User: What chemical problem does this site on ClgR, a transcriptional regulator from Microbacteriaceae, pose for an antibody?

Advisor: Its helices and loops mix acidic and basic side chains with small hydrophobic patches. A binder has to complement neighbouring charges of opposite sign and compensate polar groups for the water they lose. Structures and binding outcomes here are all computed, with no experimental measurement behind them.

User: The target sequence is: MVLVRQEIGDVLRDFRLQKGRTLRQVASKASVALGYLSEVERGQKEASSEILASVADALDTPISVIMREVGDRLAVIEGLNPIPDTIPDDLVAGFDSDLIAR

The starting antibody Fv is: VH: QVQLQQSGAELVRPGTSVKISCKASGYIFLGRYMGWVKQRPGHGLEWIGDIKPYTGRTNYNEKFKGKATLTADTSSSTAYMQLSSLTSEDSAVYFCATGRRVLEYWGQGTTLTVSS VL: DIQMTQSSSSFSVSLGDRTTITCKASEDLEDLVAWFQQKPGNAPRLLISGEFDLATGVPSRFSGSGSGKDYTLSITSLQTEDVATYYCQQMLTLISTFGGGTKLEIK

The predicted pose of the binder on its target:
Amino acid sequence: MVLVRQEIGDVLRDFRLQKGRTLRQVASKASVALGYLSEVERGQKEASSEILASVADALDTPISVIMREVGDRLAVIEGLNPIPDTIPDDLVAGFDSDLIAR
Amino acid sequence: QVQLQQSGAELVRPGTSVKISCKASGYIFLGRYMGWVKQRPGHGLEWIGDIKPYTGRTNYNEKFKGKATLTADTSSSTAYMQLSSLTSEDSAVYFCATGRRVLEYWGQGTTLTVSS
Amino acid sequence: DIQMTQSSSSFSVSLGDRTTITCKASEDLEDLVAWFQQKPGNAPRLLISGEFDLATGVPSRFSGSGSGKDYTLSITSLQTEDVATYYCQQMLTLISTFGGGTKLEIK
Repeated sequence: MVLVRQEIGDVLRDFRLQKGRTLRQVASKASVALGYLSEVERGQKEASSEILASVADALDTPISVIMREVGDRLAVIEGLNPIPDTIPDDLVAGFDSDLIAR
Repeated sequence: QVQLQQSGAELVRPGTSVKISCKASGYIFLGRYMGWVKQRPGHGLEWIGDIKPYTGRTNYNEKFKGKATLTADTSSSTAYMQLSSLTSEDSAVYFCATGRRVLEYWGQGTTLTVSS
Repeated sequence: DIQMTQSSSSFSVSLGDRTTITCKASEDLEDLVAWFQQKPGNAPRLLISGEFDLATGVPSRFSGSGSGKDYTLSITSLQTEDVATYYCQQMLTLISTFGGGTKLEIK
């Protein structure tokens, strides 16, 4: 059984770790309690859209990038063939590559 | 039931390379990272690094950069660790392990002996 | 890298006693610590995941606690199957580290 909140939490944690940030740093910038952000990352709480937006902003990451990664991971779990987080060369030319599936 | 089955013990000479395999079953291989841990007697557990099979992205402990190379074969649900330029310091038991955020499921271990 | 120190490499305790195993970090871990049990000849077993969550199938006599840089694993009513080596692991950073291990023996 797929739990969307678990994948959202995993993605938020992964982005935070890759940016070299602690729970405290992100929670402070997003104006959320440390324990609450921890529960969101562990998949034990579902964050509201407002909380997700605040956390994404604290991570200097567009919410659309976060939600696309969540979608890609869910597709893996569902047995689909997702596109990893690669930015195509033509993105410099202003094309939207989000719809390219492989 | 998650299972991680590692390749068998290896006896090799210094200066060579070895590739240890970890075949996964009972979960969605692409959906989780695979971690690798070294254990020498008297040295406890050392985290080597991990790989996310779905992207191929790796993270390495600095101590093991240049020593270990992590790869994954998604078609066979198998992770690999190659150890290069082997010395006696590389003689250890090596584990693969996986989980969502922690190393919840562990392989049985692969004993590597580097002997002249 | 974050240093993880387990001050005792080994010690002996009596059956039925309460015991604690300590782990000290070089930085505040924000409660992001895991604990593992390893018996001779076996792979490590997860006991406590981050924020002191008891892992599935682990007896309730095991618990984790602590804050900041100082963390403990507690075992109440020690049993013979608890003879093992115990490791802490910090989960704060991408590059993770383990403590040196504490071997628990029965008198």

How does it sit on the target?

Advisor: I number each chain sequentially and mark binder residues as heavy-chain or light-chain; unmarked residues are the target's. In the model, light-chain D28 and E30 pair with R24, while light-chain E51 and D53 pair with R42. Heavy-chain K52 and R100 form salt bridges with D14 and D10, respectively, and heavy-chain I28 and L30 rest against I77 and V76. Each candidate is compared with the reference, meaning the best design so far.

User: What does light-chain T93L, in CDR-L3, do?

Advisor: It is predicted to be advantageous, and this candidate becomes the reference. The small, polar threonine only grazes L17, and the larger, hydrophobic leucine does the same, so direct contact does not explain the gain. The binder shifts, however: light-chain L94 settles against L17, and the backbone of heavy-chain R101 gains a hydrogen bond to R13. Leucine may help by influencing how the loop sits.

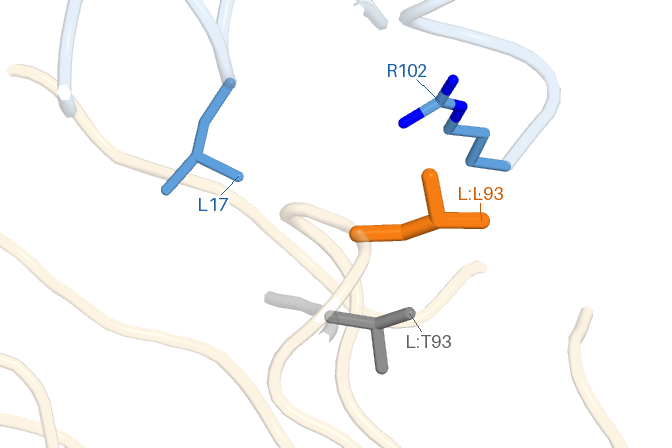
Light-chain T93L is shown with target L17 and R102, with the old side chain in gray, the new one in orange and target residues in blue. Throughout, dashed lines are the polar contacts of just the one model drawn; the text counts only contacts that most of the models share.

User: What about heavy-chain Y54R, in CDR-H2?

Advisor: The prediction is advantageous, so the reference now carries this change along with light-chain T93L. Tyrosine lies against V76. Arginine keeps that contact and adds a salt bridge with E69, which probably outweighs the cost of approaching the like-charged R73. Its hydrocarbon stem and charged tip suit a hydrophobic spot beside an acid. Elsewhere, the light-chain L92 backbone gains a hydrogen bond to R16.

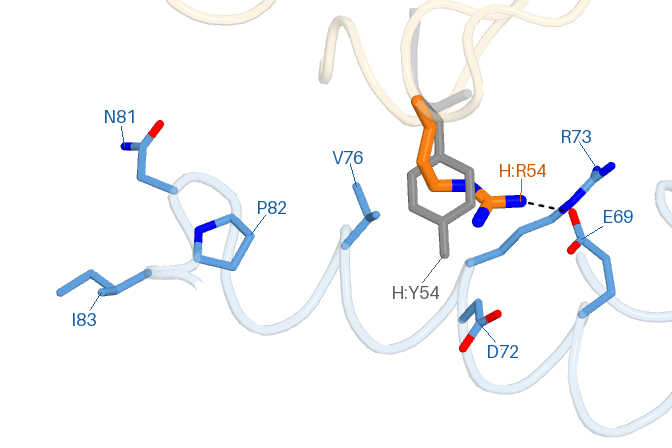
Heavy-chain Y54R is shown with target residues including E69, R73 and V76.

User: How does light-chain L94E, in CDR-L3, fare?

Advisor: This change is predicted to be damaging and is not kept. Leucine makes a hydrophobic contact with L17. Glutamate instead forms salt bridges with R13 and R16, comes close to the like-charged E41, and is modelled with the binder in a different pose. The new ion pairs apparently fail to repay the lost packing and the nearby repulsion.

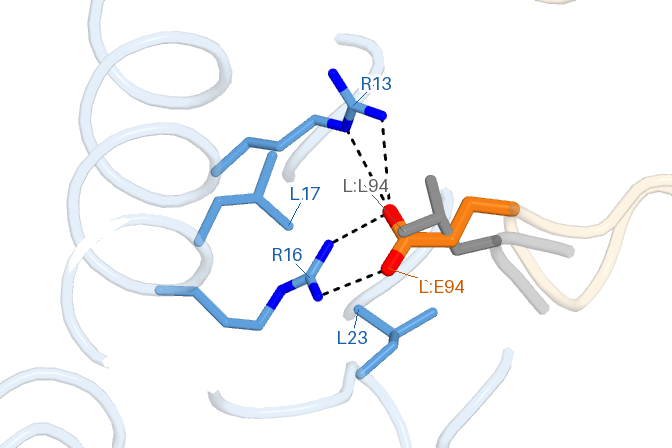
Light-chain L94E is shown with target R13, R16, L17 and L23, with the old binder laid onto the new pose.

User: And light-chain L93V?

Advisor: Valine is predicted to be damaging, so leucine stays. In the reference, leucine brushes L17, G20, R21 and T22. The shorter valine skims only L17, and the hydrogen bond from the light-chain L92 backbone to R16 disappears. Valine, like the original threonine, branches close to the backbone, so leucine's reach and shape may matter more than hydrophobicity alone.

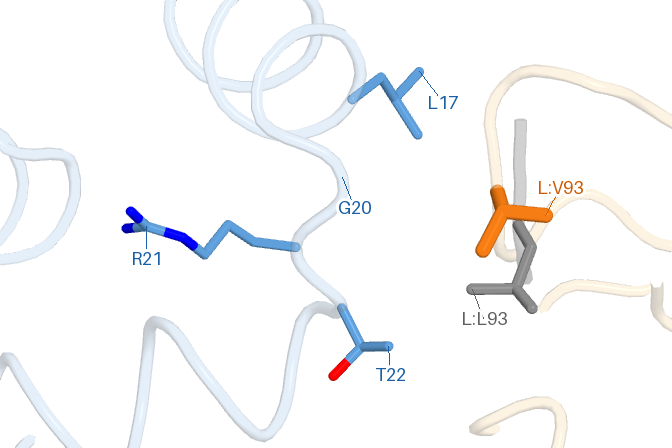
Light-chain L93V is shown with target L17, G20, R21 and T22.

User: What happens with light-chain L93G?

Advisor: Glycine is predicted to be severely damaging, and the reference stands. It removes the side chain that brushes L17 and the G20 to T22 loop, and the binder can no longer be placed reliably. Such light contacts hardly explain so large a loss. Glycine's flexibility could loosen CDR-L3, which would fit a role for leucine in shaping the loop.

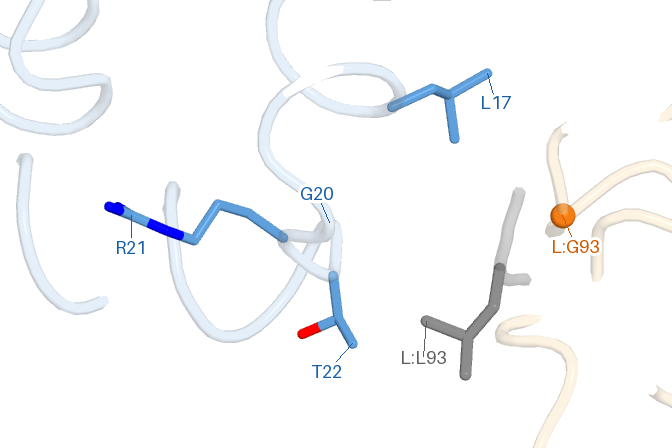
Light-chain L93G is shown with target L17, G20, R21 and T22.

User: What is the effect of light-chain E30N, in CDR-L1?

Advisor: The predicted effect is strongly damaging, and the change is dropped. Glutamate hydrogen-bonds to T22 and the backbone of L23 and R24, lies against both of those residues, and forms a salt bridge with R24. Exposed backbone NH groups at the start of a helix generally welcome a carboxylate. Asparagine is shorter and neutral, so it probably cannot reproduce this network, though its pose is too uncertain to read contacts from.

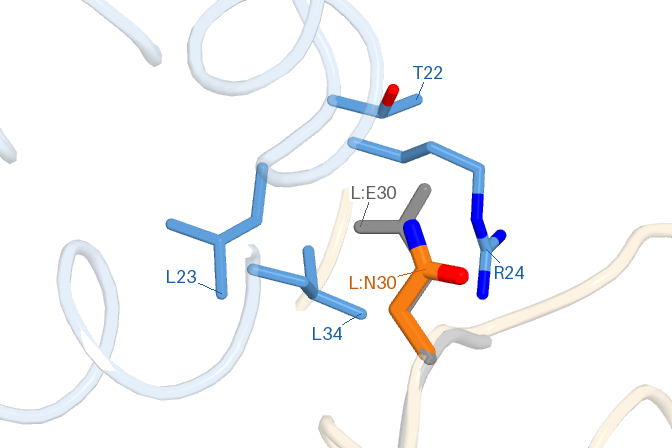
Light-chain E30N is shown with target T22, L23, R24 and L34, with the variant laid onto the earlier design's pose.

User: How does heavy-chain L30Q, in CDR-H1, compare with the reference?

Advisor: It is predicted to be very damaging and is set aside. Leucine makes only glancing contact with V76 in this reference, yet glutamine leaves the complex without a dependable pose. A polar amide may be poorly suited to this hydrophobic spot, but the contact alone does not account for the size of the effect.

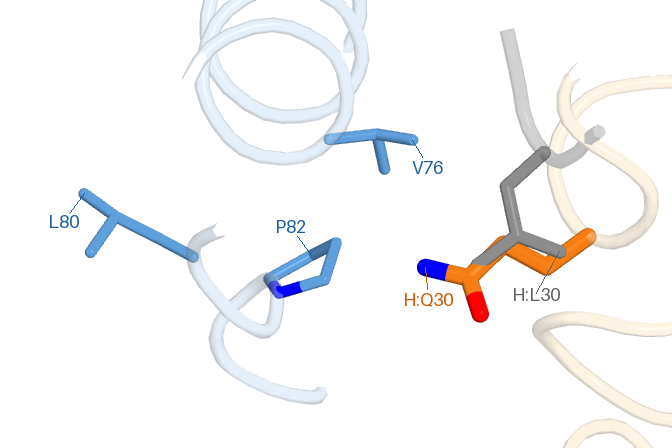
Heavy-chain L30Q is shown with target V76, L80 and P82.

User: And heavy-chain L30V?

Advisor: This too is predicted to be highly damaging, so leucine remains. Valine is hydrophobic but shorter, and no trustworthy pose emerges to show whether it reaches V76. Taken with glutamine, this suggests that both leucine's shape and its nonpolar character matter, perhaps partly for the conformation of CDR-H1.

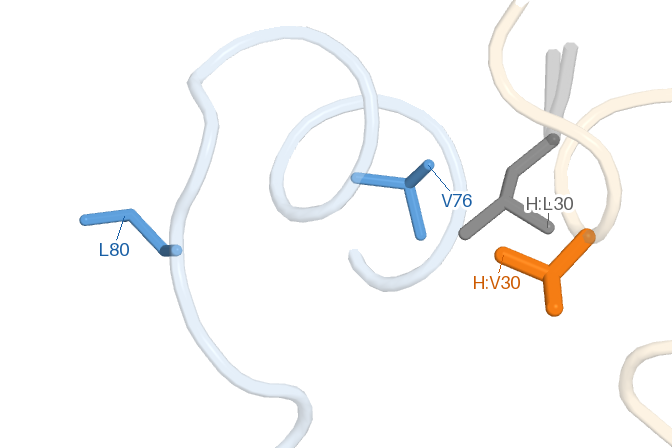
Heavy-chain L30V is shown with target V76 and L80.

User: What does heavy-chain R101K do in CDR-H3?

Advisor: Lysine is predicted to be damaging and is not carried forward. Arginine lies against R13 and R42, close to the latter's positive charge, and its backbone hydrogen-bonds to R13. Lysine stays against R42 and bonds to the backbone of E41 and R42, but gives up the R13 contacts. Elsewhere, heavy-chain Y33 gains contact and a hydrogen bond with D14, and heavy-chain K52 pairs with E69. Those gains evidently fall short, perhaps because lysine loses R13 while keeping a positive charge in a basic neighbourhood.

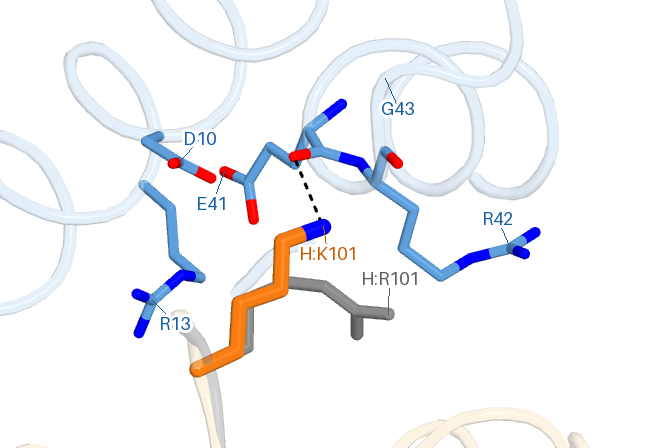
Heavy-chain R101K is shown with target D10, R13, E41, R42 and G43, with the old binder laid onto the new pose.

User: What about heavy-chain R101Q?

Advisor: Glutamine is predicted to be advantageous, and this candidate becomes the reference. It keeps arginine's packing against R13, removes the positive charge beside R42, and hydrogen-bonds to D10 and the E41 backbone. The pose shifts, and a backbone hydrogen bond to R13 now comes from light-chain M91 instead. Lysine also reaches the E41 backbone, so the benefit more likely lies in being neutral while engaging both D10 and R13.

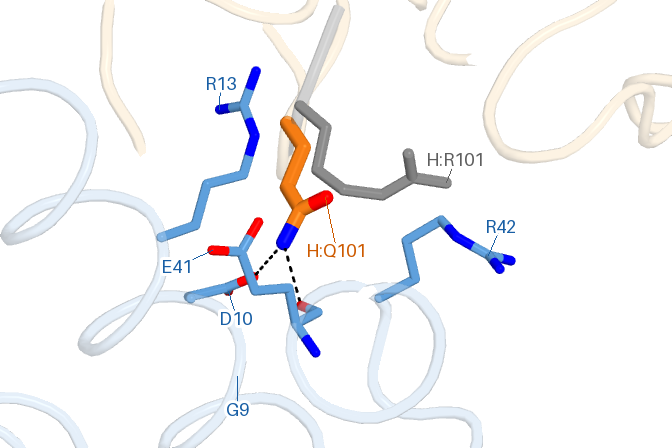
Heavy-chain R101Q is shown with target G9, D10, R13, E41 and R42.

User: How does heavy-chain N59G, in CDR-H2, turn out?

Advisor: It is predicted to be tolerated, with essentially no change, so the reference keeps asparagine. The hydrogen bond to Q18 goes, and glycine makes no lasting contact. Meanwhile, heavy-chain D50 pairs with the target's C-terminal R102, and heavy-chain R57 lies against target I100 and R102. Either the Q18 bond contributes little or these new contacts offset its loss.

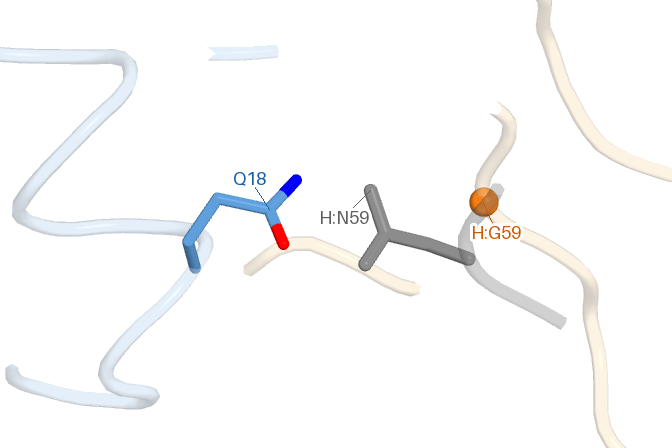
Heavy-chain N59G is shown with target Q18.

User: What follows from light-chain L32F, in CDR-L1?

Advisor: A strongly damaging effect is predicted, and leucine is retained. Leucine rests against L23, while phenylalanine touches both L23 and R13. However, the pose shifts and the light-chain L92 backbone loses its hydrogen bond to R16. The rigid ring may be too bulky here, adding contact at the expense of the surrounding fit.

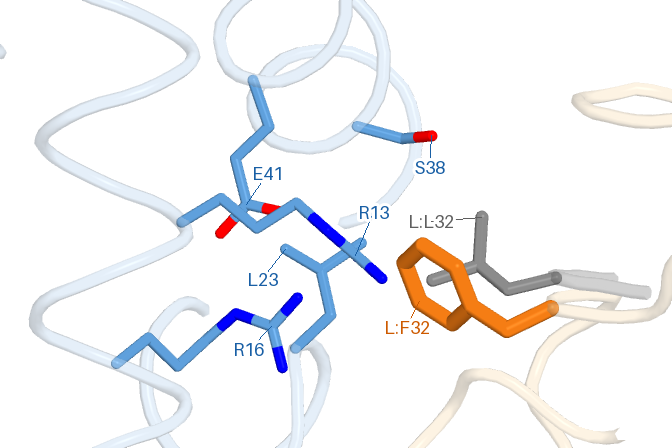
Light-chain L32F is shown with target R13, R16, L23, S38 and E41.

User: And light-chain D53E, in CDR-L2?

Advisor: The change is predicted to be tolerated, about level with the reference, and is not adopted. Aspartate forms a salt bridge with R42 and a hydrogen bond to Q44. The longer glutamate keeps the salt bridge in a shifted pose but loses Q44. The charge pairing therefore seems to matter more than side-chain length.

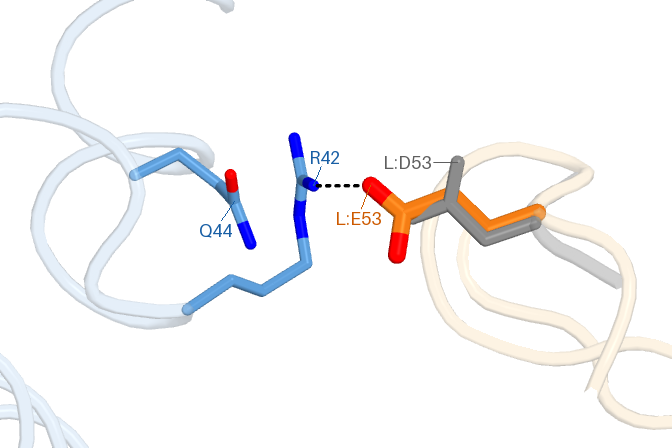
Light-chain D53E is shown with target R42 and Q44.

User: What does heavy-chain R54V do?

Advisor: Valine is predicted to be severely damaging, so arginine stays. It preserves the V76 contact and removes the like charge near R73, but cannot form the salt bridge with E69. The pose shifts, and heavy-chain L30 picks up contact with I83. Tyrosine and valine both touch V76 and both trail arginine, which points to the E69 pairing as arginine's advantage.

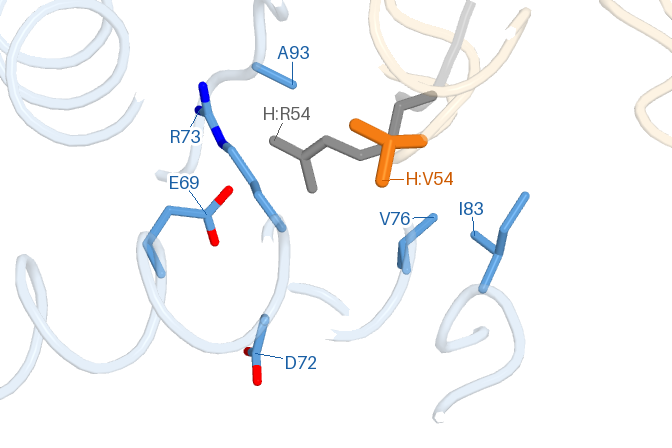
Heavy-chain R54V is shown with target residues including E69, R73, V76 and I83.

User: How does light-chain E30M fare?

Advisor: The prediction is very damaging, and the reference is unchanged. Methionine has roughly glutamate's reach, but lacks the carboxylate that pairs with R24 and accepts hydrogen bonds from T22 and the L23 and R24 backbone. The binder's placement becomes uncertain. Since neither a neutral amide nor a long hydrophobic side chain substitutes, the charged group is probably central.

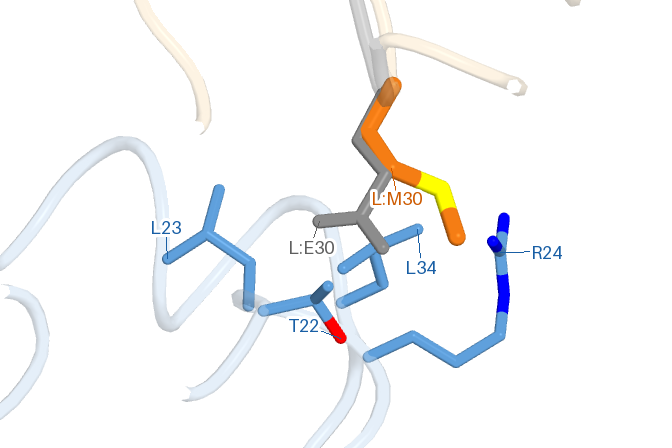
Light-chain E30M is shown with target T22, L23, R24 and L34, with the variant laid onto the earlier design's pose.

User: Which design is best overall?

Advisor: The one combining light-chain T93L, heavy-chain Y54R and heavy-chain R101Q. It is predicted to be far better than the start, with a confidently modelled interface.

Its sequence is: VH: QVQLQQSGAELVRPGTSVKISCKASGYIFLGRYMGWVKQRPGHGLEWIGDIKPRTGRTNYNEKFKGKATLTADTSSSTAYMQLSSLTSEDSAVYFCATGRQVLEYWGQGTTLTVSS VL: DIQMTQSSSSFSVSLGDRTTITCKASEDLEDLVAWFQQKPGNAPRLLISGEFDLATGVPSRFSGSGSGKDYTLSITSLQTEDVATYYCQQMLLLISTFGGGTKLEIK

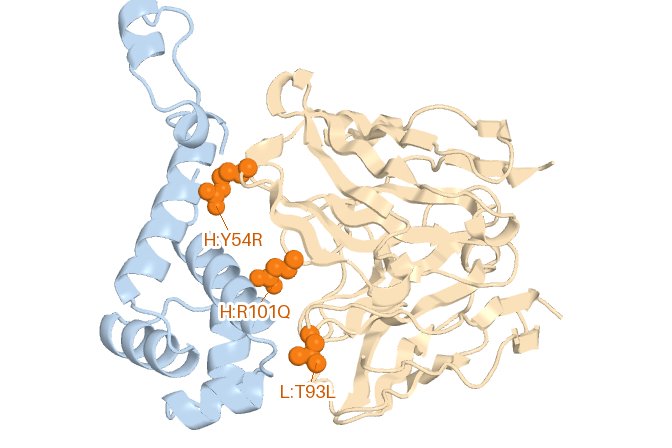
The whole final complex is shown with the target in pale blue, the binder in pale orange and the side chains that differ from the start as orange spheres.

User: What does this target want from a binder?

Advisor: The predictions favor charge matched to each local patch: glutamate at light-chain 30 for T22 through R24, either acid at light-chain 53 for R42, and arginine at heavy-chain 54 for E69 and V76. At heavy-chain 101, among D10, R13 and E41, they favor neutral glutamine. Light-chain D28 and E51 and heavy-chain K52 and R100 supply further modelled salt bridges, though no candidate tests them.

They also favor leucine at light-chain 32 against L23, at light-chain 94 against L17, and at light-chain 93 and heavy-chain 30, where direct contact is slight. Heavy-chain 59 appears more forgiving.

The predictions argue against neutralizing light-chain 30, losing the charge at heavy-chain 54, or placing a positive charge at heavy-chain 101. They also disfavor shrinking light-chain 93, a shorter or polar residue at heavy-chain 30, an aromatic ring at light-chain 32, and an acid at light-chain 94, even one that forms new salt bridges.